# Substitutions in an antibody Fv modelled against HndB

The starting design was an antibody Fv modelled against a patch of helices and loops on HndB, a subunit of a bacterial NADP-reducing hydrogenase. All structures and binding effects described here were computed, not measured.

Target sequence: MGKIKSLEELMKIKENTLKNVKMREEGKRGRIIVAMGTCGIAAGAKDTLKAIVETLSELNIDDISVVQSGCMGLCEVEPTIKVELDGEVPVIYGHVTPENAKRIIKSHIVAGEQVGELIVKRGEE

Starting design: VH: QVQLVQSGAEVKKPGASVKVSCKASGYTSPTDFMHWVRQAPGQGLEWMGYIIPALGIIKYNEKFKGKATMTSDTSASTAYMELSSLRSDDTAVYYCARSVYYPRALDYWGQGTTVTVSS VL: DIVMTQSPSTLSASVGDRVTITCKASQSISRFLAWYQQKPGKAPKLLISDTSKLQSGVPSRFSGSGSGTEFTLTISSLQPDDFATYFCQQYYTTLLTFGQGTKLEIK

This is the structural model for those sequences.
């Protein structure tokens, strides 16, 4: 678009561009953000986090960082994770059991195929 | 480094099948993709699909579904592609090529296997 | 499917020339564009990934640029070893597609 954009749209474009440059400079392709608020922990987010870290290590994936966050406001579908990959619109997955976490890594992170039935939100929050 | 060595040239009659192998050596990863790429005589490159041997995940280009079957033997570090019901227009050089996990370019290529189908 | 269109189809040039090959994608592919070199009877060789990142061992006279839908491969000073066919290829989607190729011939 060559048109004047709203300030919010311009700031979002700038933010995404800077994030992508930073990830490339650090040798990272993306990150997985695990929601670790009270709802998430009660729904099993610690087991989800463990499964993610173990699966990435098992597959020798070293360019995806794993980050914890507070509640994502999606308690009904927890455990939730947000997947941010360079060149993609972020997605939030829900009901992410350890088995579903492993599936998301193998399908989305490795094969490039999002797990559509587990997606609860697309895009920036 | 990674090296990909393919099986030798094949001459087949129409209706037969052929199985091409691609053995990987050197540094590999459980997330490595093995792609197959076709090049007909005097033509460009045409992606046929991939297999991720460690995960058993396979994706075919729709054009080659039913013609090509991709398999692997992880204990032998070898990927295979079988072409069935060969026709003269299946005559081509078939390459295997590696990528790391998606999204990545094809960084190592096999030497190619010439398959000639003639009556 | 993402269609990759190269131009020109054939390019005649002399040693020492600067040449540019263009690749257009039918939709945005971000930076996920690779360039390959292929000599007769040989497998393709990856030259450039991520639009502009040279593979190890590729001479610095090769460079890539572009983004979105338009990409270029530039050879700043042709050497005899550079006469070959060049292919672009997108890997933005899991269904990979190649350009039709550009044959670089000695004039």
């Amino acid at each position: 678009m060559g048109k004047i954009k709203s300030l919010e749209e311009l700031m979002k474009i700038k933010e995404n561009t800077l994030k992508n440059v930073k990830m490339r400079e650090e040798g990272k392709r993306g990150r997985i953000i695990v929601a670790m608020g009270t709802c998430g922990i009660a729904a099993g987010a610690k087991d989800t986090l463990k499964a993610i870290v173990e699966t990435l290590s098992e597959l020798n994936i070293d360019d995806i960082s794993v980050v914890q966050s507070g509640c994502m406001g999606l308690c009904e579908v927890e455990p939730t994770i947000k997947v941010e990959l360079d060149g993609e619109v972020p997605v939030i997955y829900g009901h992410v059991t350890p088995e579903n976490a492993k599936r998301i890594i193998k399908s989305h992170i490795v094969a490039g195929e999002q797990v559509g039935e587990l997606i609860v939100k697309r895009g920036e929050e | 480094q990674v090296q990909l060595v393919q099986s030798g040239a094949e001459v087949k009659k129409p209706g037969a099948s052929v199985k091409v192998s691609c053995k990987a050596s050197g540094y590999t990863s459980p997330t490595d993709f093995m792609h197959w790429v076709r090049q007909a005589p005097g033509q460009g490159l045409e992606w046929m699909g991939y297999i991720i041997p460690a995960l058993g995940i396979i994706k075919y280009n729709e054009k080659f579904k039913g013609k090509a079957t991709m398999t692997s033997d992880t204990s032998a570090s070898t990927a295979y592609m079988e072409l069935s019901s060969l026709r003269s227009d299946d005559t081509a050089v078939y390459y295997c090529a590696r990528s790391v996990y998606y999204p990545r370019a094809l960084d190592y290529w096999g030497q190619g296997t010439t398959v000639t189908v003639s009556s | 499917d993402i269609v990759m269109t190269q131009s020109p189809s054939t390019l005649s040039a002399s040693v020492g020339d600067r040449v540019t090959i263009t690749c257009k994608a039918s939709q945005s592919i971000s930076r996920f564009l690779a360039w390959y070199q292929q000599k007769p009877g040989k497998a393709p060789k990856l030259l450039i990934s991520d639009t502009s990142k040279l593979q190890s061992g590729v001479p610095s006279r090769f460079s890539g640029s572009g983004s979105g839908t338009e990409f270029t491969l530039t050879i700043s000073s042709l050497q005899p070893d550079d006469f070959a066919t060049y292919f672009c290829q997108q890997y933005y989607t899991t269904l990979l597609t190649f350009g039709q190729g550009t044959k670089l011939e000695i004039k």

Residues are numbered sequentially along each chain. Heavy-chain P30, T31 and F33 in CDR-H1, with I52, L55 and I57 in CDR-H2, covered a largely nonpolar surface formed by target L59, I61, K106, V110 and A111. In CDR-H3, heavy-chain Y101 and Y102 also met target V110 and reached the adjoining loops. Salt bridges joined heavy-chain K59 to target E113, heavy-chain R104 to target D63, and light-chain R31 to target D86. Each subsequent design was made from the best one so far, termed the parent.

(1) The heavy-chain F33→M + light-chain R31→T design was predicted to be a far weaker binder than its parent, the starting design. The phenylalanine had rested on target V110 and A111, while the CDR-L1 arginine had paired with target D86 near the like-charged target R24. The variant could not be placed reliably, so its contacts were unknown. Loss of the aromatic packing, the salt bridge or both may have been responsible.

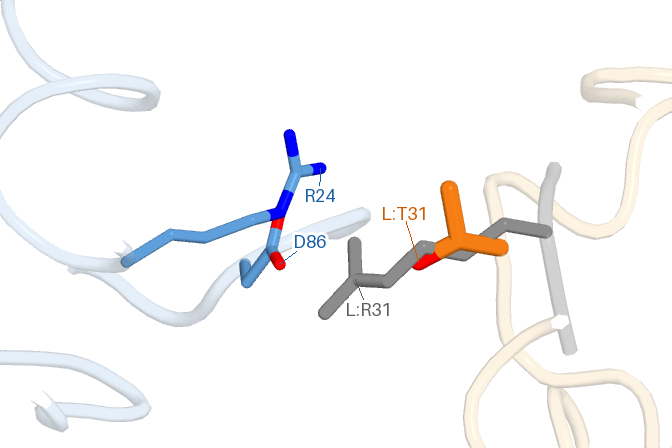
Light-chain R31→T near target R24 and D86, with the old side chain in gray, the new one in orange and target residues in blue. Dashes in these pictures mark polar contacts in a single prediction; the text follows the consensus of the predictions, so the two can differ.

(2) Following heavy-chain L55→F + light-chain Y92→T, predicted affinity decreased relative to the parent. Phenylalanine kept the leucine's contacts with target K106 and V110 and also reached L59. In CDR-L3, threonine lost the tyrosine's glancing contact with target G87. The wider nonpolar contact thus brought no net benefit, although neither substitution could be blamed individually.

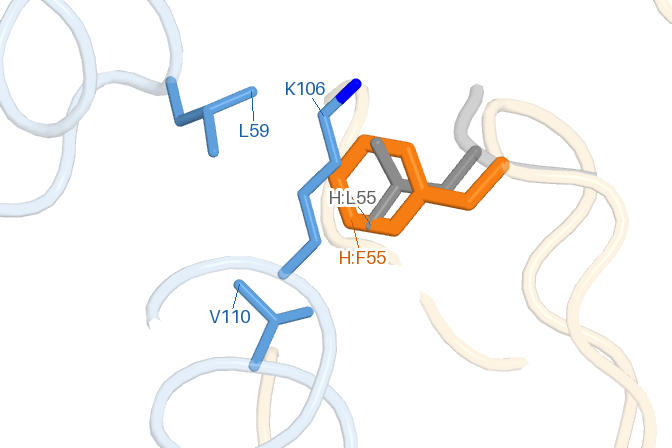
Heavy-chain L55→F beside target L59, K106 and V110.

(3) Heavy-chain T31→F + I57→W rendered the modelled antibody far less sticky toward the target. The threonine had fitted against target L59, I61 and V110, and the isoleucine against target A111. No dependable pose emerged. Both replacements were bulky aromatics, which plausibly crowded a surface that smaller side chains already reached.

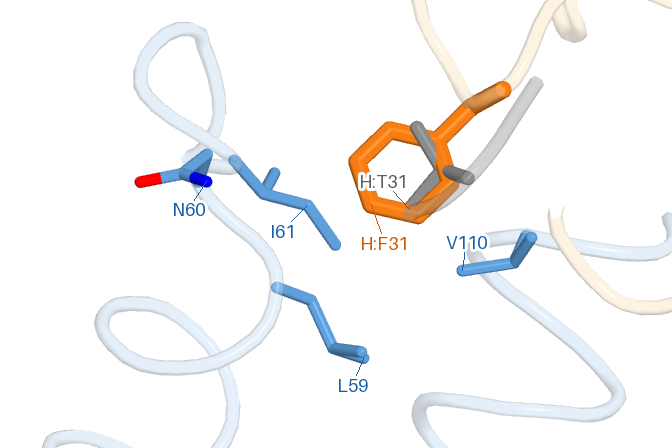
Heavy-chain T31→F with target L59, N60, I61 and V110.

(4) Heavy-chain P30→L + Y102→W was predicted to be a setback. Leucine lay against target L59, as proline had. Tryptophan preserved the main-chain hydrogen bond with target V110 and the packing against A111 and G112, but the bond from the antibody backbone to target R29 disappeared. That loss may have contributed, as may the larger ring or the removal of proline's restraint on CDR-H1.

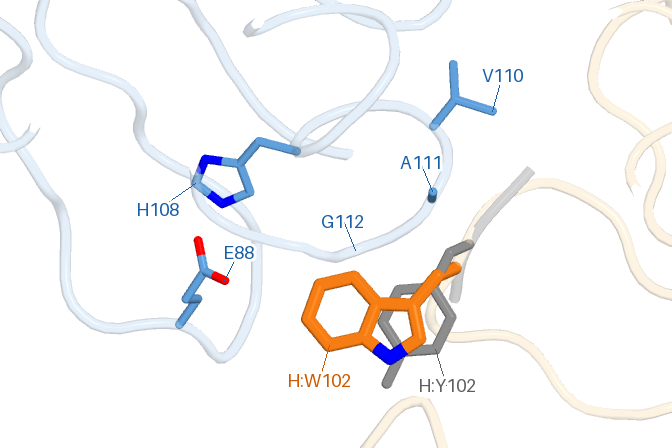
Heavy-chain Y102→W among target E88, H108, V110, A111 and G112.

(5) With heavy-chain Y101→K + light-chain F32→N in place, the target was expected to be engaged far worse than by the parent. The tyrosine had nestled among target R29, I61, D63 and V110 and hydrogen-bonded to D63, while the CDR-L1 phenylalanine had covered target G87. The new binding geometry was uncertain. Lysine could in principle pair with target D63, but both aromatic faces were gone, and its charge may have been unwelcome near target R29.

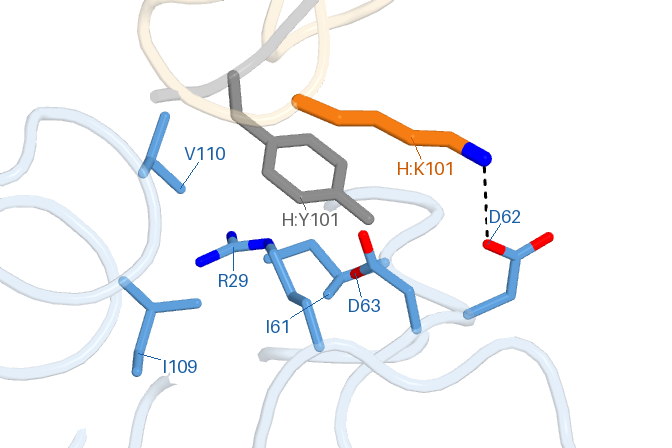
Heavy-chain Y101→K with target R29, I61, D63 and V110.

(6) The heavy-chain P30→V + light-chain K53→D design was computed to be much the weaker binder. The proline had touched target L59, whereas the CDR-L2 lysine had made no persistent contact. The variant had no well-defined pose, and the old contacts did little to explain so large a decline.

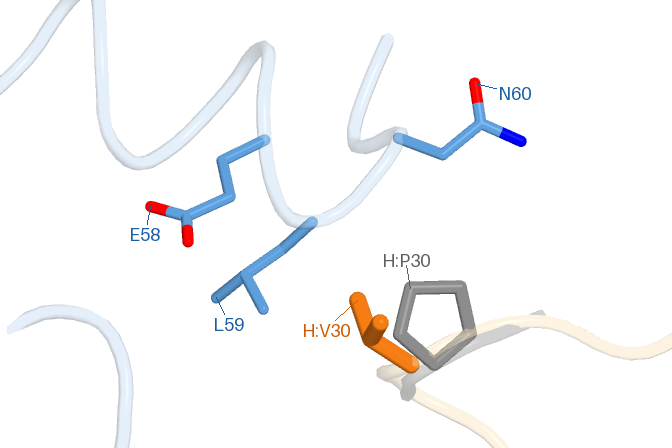
Heavy-chain P30→V, laid onto the parent's pose, near target E58, L59 and N60.

(7) Predicted affinity after heavy-chain L55→D + R104→V fell sharply. The leucine had lain against target K106 and V110, and the CDR-H3 arginine had formed a salt bridge with target D63 despite the nearby target R29. No reliable complex was obtained. Placing a carboxylate against nonpolar surface and removing a charge pair were both plausible costs.

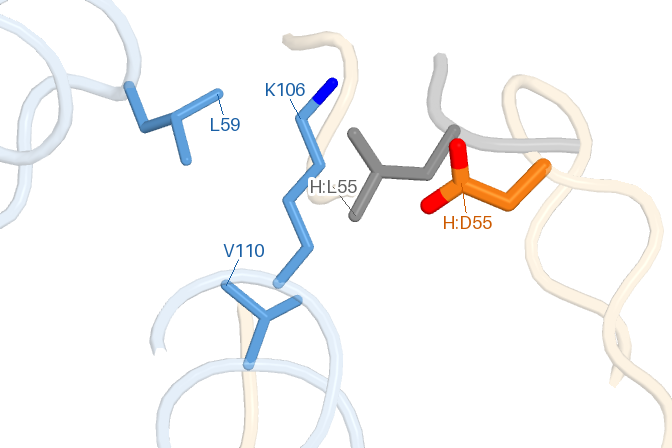
Heavy-chain L55→D beside target L59, K106 and V110.

(8) Heavy-chain I52→F + I57→L left the antibody much less adherent to the target in the model. Both CDR-H2 isoleucines had pressed against target A111, and their replacements could not be located with confidence. Because both positions remained hydrophobic, the result suggested that side-chain size or branching mattered here.

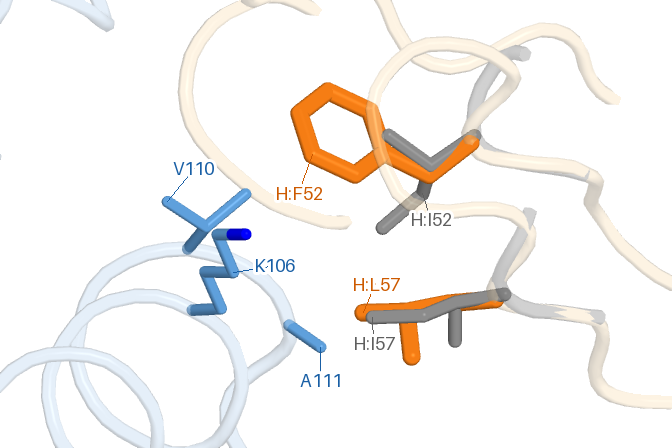
Heavy-chain I52→F + I57→L, laid onto the parent's pose, with target K106, V110 and A111.

(9) Heavy-chain Y101→F + Y102→L was, by prediction, a severe setback. The first substitution removed the hydroxyl suited to hydrogen bonding with target D63, and the second removed the ring beside target A111 and G112. Either might have unsettled CDR-H3, but no trustworthy pose was available and their effects could not be separated.

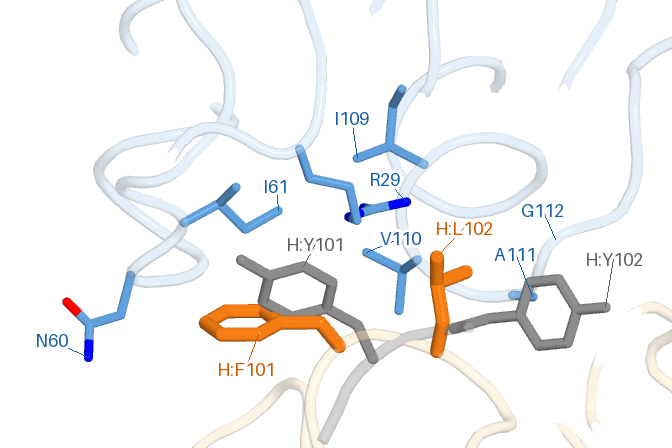
Heavy-chain Y101→F + Y102→L, laid onto the parent's pose, with target R29, I61, V110, A111 and G112.

(10) With heavy-chain Y101→S + light-chain R31→D, modelled engagement of the target was far poorer than the parent's. The variant's placement was unresolved. Serine was probably too short to span target R29, I61, D63 and V110 as tyrosine had. Aspartate might have suited target R24, but it replaced the salt bridge to target D86 with a potential repulsion.

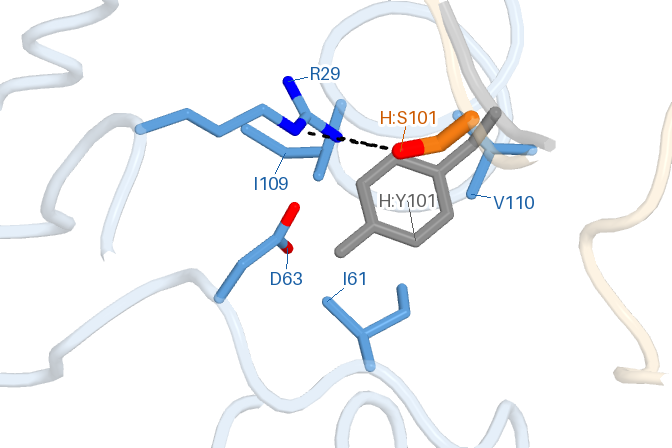
Heavy-chain Y101→S with target R29, I61, D63, I109 and V110.

(11) The heavy-chain Y102→F + R104→S design was predicted to bind far more weakly than the parent. Phenylalanine retained a ring of the kind that had met target A111 and G112, whereas serine could not reproduce the salt bridge to target D63. The lost charge pair was a plausible cause, but the variant lacked a credible pose, and a role for the missing tyrosine hydroxyl could not be excluded.

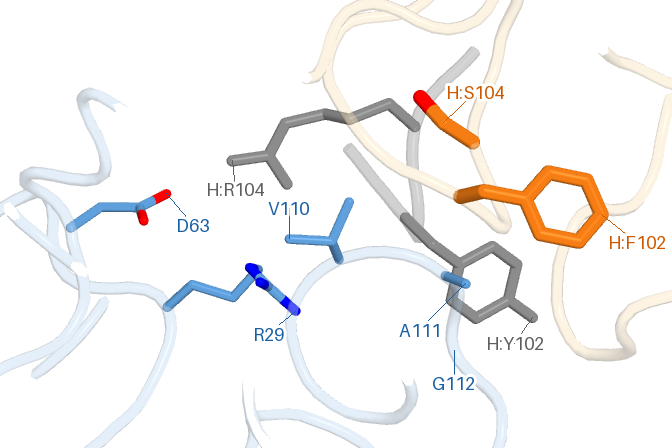
Heavy-chain Y102→F + R104→S, laid onto the parent's pose, with target R29, D63, V110, A111 and G112.

(12) Following heavy-chain I57→M + Y102→H, predicted affinity increased, and this design became the parent. Methionine kept the contact with target A111. Histidine retained the main-chain hydrogen bond with target V110 and the packing against A111 and G112. Its backbone bond to target R29 was lost, however, as was the contact of heavy-chain P103 with that residue. The contacts therefore did not explain the gain, though a flexible methionine or a smaller ring may have fitted more comfortably. The same bond had disappeared in design 4, so its loss did not by itself decide the outcome.

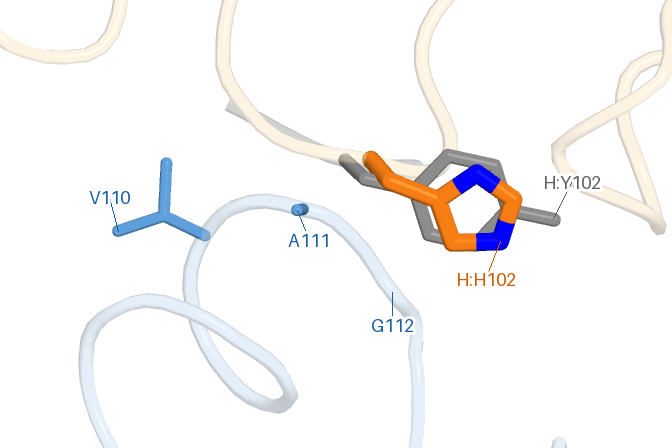
Heavy-chain Y102→H beside target V110, A111 and G112.

(13) Heavy-chain P30→K + R104→M made the modelled antibody far less sticky than its new parent. In that parent, the proline touched target L59 and the arginine lay near target R29, without a steady salt bridge to D63. The variant could not be positioned reliably. Removing an apparent repulsion might have been expected to help, so these contacts left the decline unexplained.

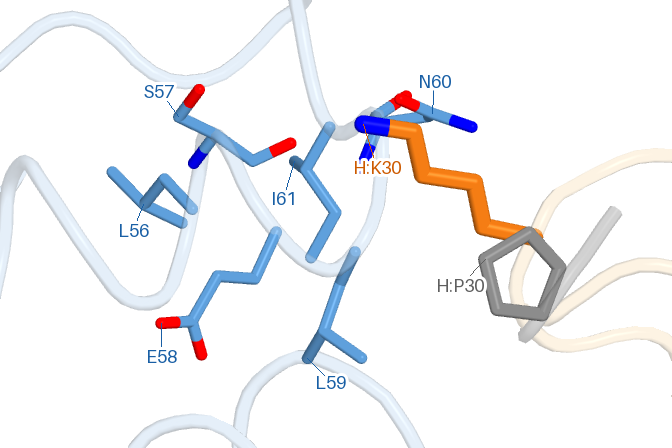
Heavy-chain P30→K, laid onto the parent's pose, near target E58, L59, N60 and I61.

(14) Heavy-chain P30→K + V100→G was predicted to be a large improvement, and both substitutions were carried forward. Lysine rested against target L59 as proline had, and neither valine nor glycine in CDR-H3 made a lasting target contact. With no new contact at either site to account for the gain, a change in loop conformation was one possibility. The same lysine had appeared in design 13, which suggested that the accompanying substitutions drove the contrast, but its own contribution remained unknown.

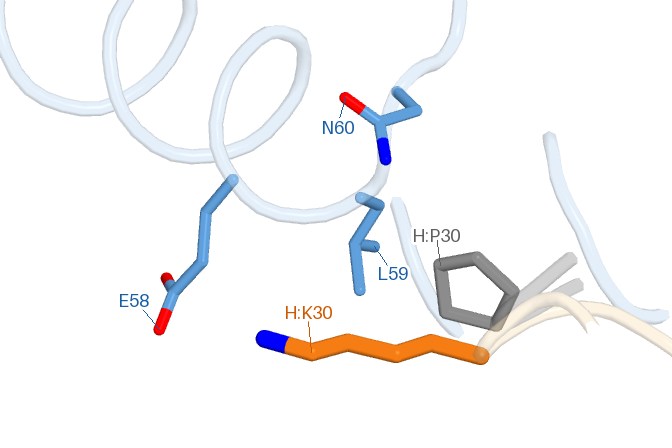
Heavy-chain P30→K beside target E58, L59 and N60.

(15) With heavy-chain S29→T + light-chain F32→Y in place, the target was predicted to be engaged about as well as by the parent, which was retained. In CDR-H1, threonine lost the serine's marginal contact with target L59. The new tyrosine exchanged packing against target G87 for a hydrogen bond to the backbone of target D86, while heavy-chain Y101 ceased to touch target R29. These gains and losses may have cancelled.

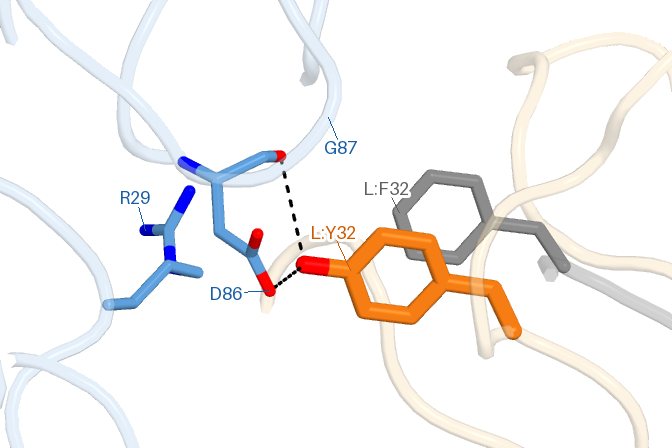
Light-chain F32→Y with target R29, D86 and G87.

(16) The heavy-chain R104→D + light-chain R31→Y design was computed to be a far weaker binder. In the parent, these arginines formed salt bridges with target D63 and D86, respectively. Both positive charges were removed, an acid was introduced where it could repel target D63, and no convincing pose remained. The arginines' pairings probably outweighed their proximity to target R29 and R24.

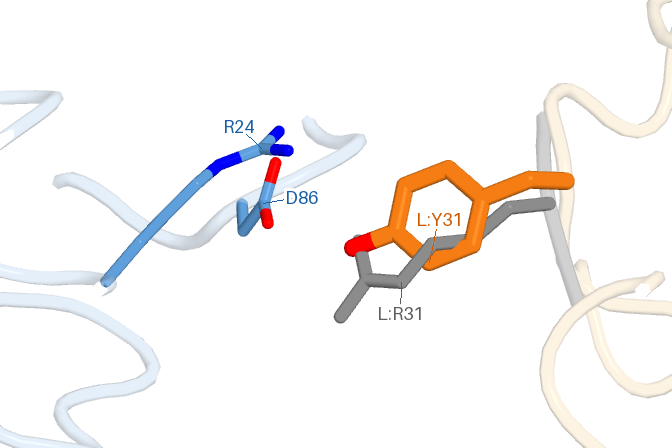
Light-chain R31→Y, laid onto the parent's pose, near target R24 and D86.

(17) After heavy-chain P103→Y + light-chain F32→K, predicted affinity decreased. The CDR-H3 proline had leaned on target R29 in the parent, but tyrosine found no stable contact. Lysine gave up the phenylalanine's packing against target G87 and only grazed D86, forming no salt bridge. Lost packing at either site could have accounted for the decline.

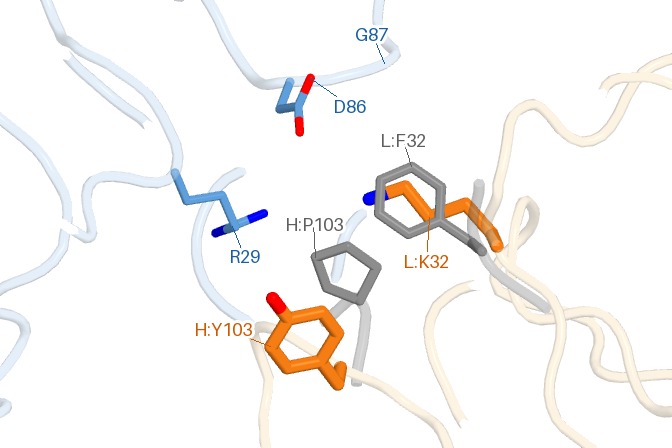
Heavy-chain P103→Y + light-chain F32→K with target R29, D86 and G87.

The best design overall was design 14, which carried heavy-chain P30→K + I57→M + V100→G + Y102→H. It was predicted to bind far better than the starting design, and its interface was modelled with confidence.

Final design: VH: QVQLVQSGAEVKKPGASVKVSCKASGYTSKTDFMHWVRQAPGQGLEWMGYIIPALGMIKYNEKFKGKATMTSDTSASTAYMELSSLRSDDTAVYYCARSGYHPRALDYWGQGTTVTVSS VL: DIVMTQSPSTLSASVGDRVTITCKASQSISRFLAWYQQKPGKAPKLLISDTSKLQSGVPSRFSGSGSGTEFTLTISSLQPDDFATYFCQQYYTTLLTFGQGTKLEIK

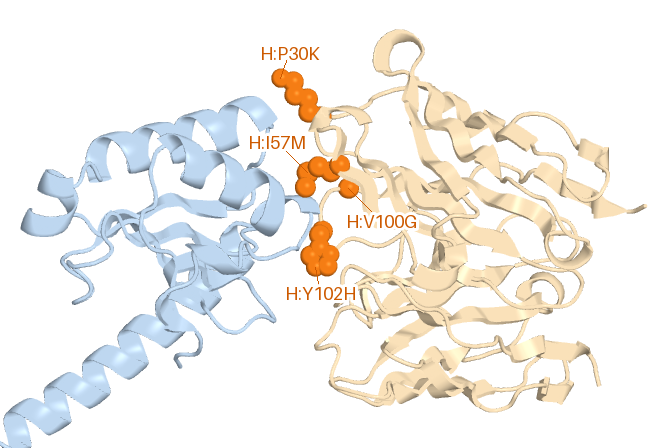
The final complex, with the target in pale blue, the antibody in pale orange and side chains that differ from the start as orange spheres.

Taken together, the predictions favored close, mostly nonpolar packing over target L59, K106, V110 and A111. Heavy-chain K30, T31 and F33 supplied part of it, and the medium-sized hydrophobic I52, L55 and M57 extended it. In CDR-H3, the favored arrangement had heavy-chain Y101 offering a ring for packing and a hydrogen bond to target D63, with glycine preceding it. The compact ring of heavy-chain H102 lay by target A111 and G112, its backbone bonding to target V110 and once more to R29, which heavy-chain P103 also touched.

Around this core, the predictions favored retaining basic side chains opposite the target's acids: heavy-chain K59 at E113, heavy-chain R104 at D63 and light-chain R31 at D86. Light-chain position 32 appeared to accept either phenylalanine or tyrosine. Light-chain T94 hydrogen-bonded to target E113 but, like heavy-chain K59, was never varied. The predictions disfavored designs that put new bulky aromatics on the nonpolar patch, placed an acid at heavy-chain position 55, or replaced heavy-chain Y101 or either interface arginine. Because substitutions were always made in pairs, these preferences were better supported for the combinations than for any single residue.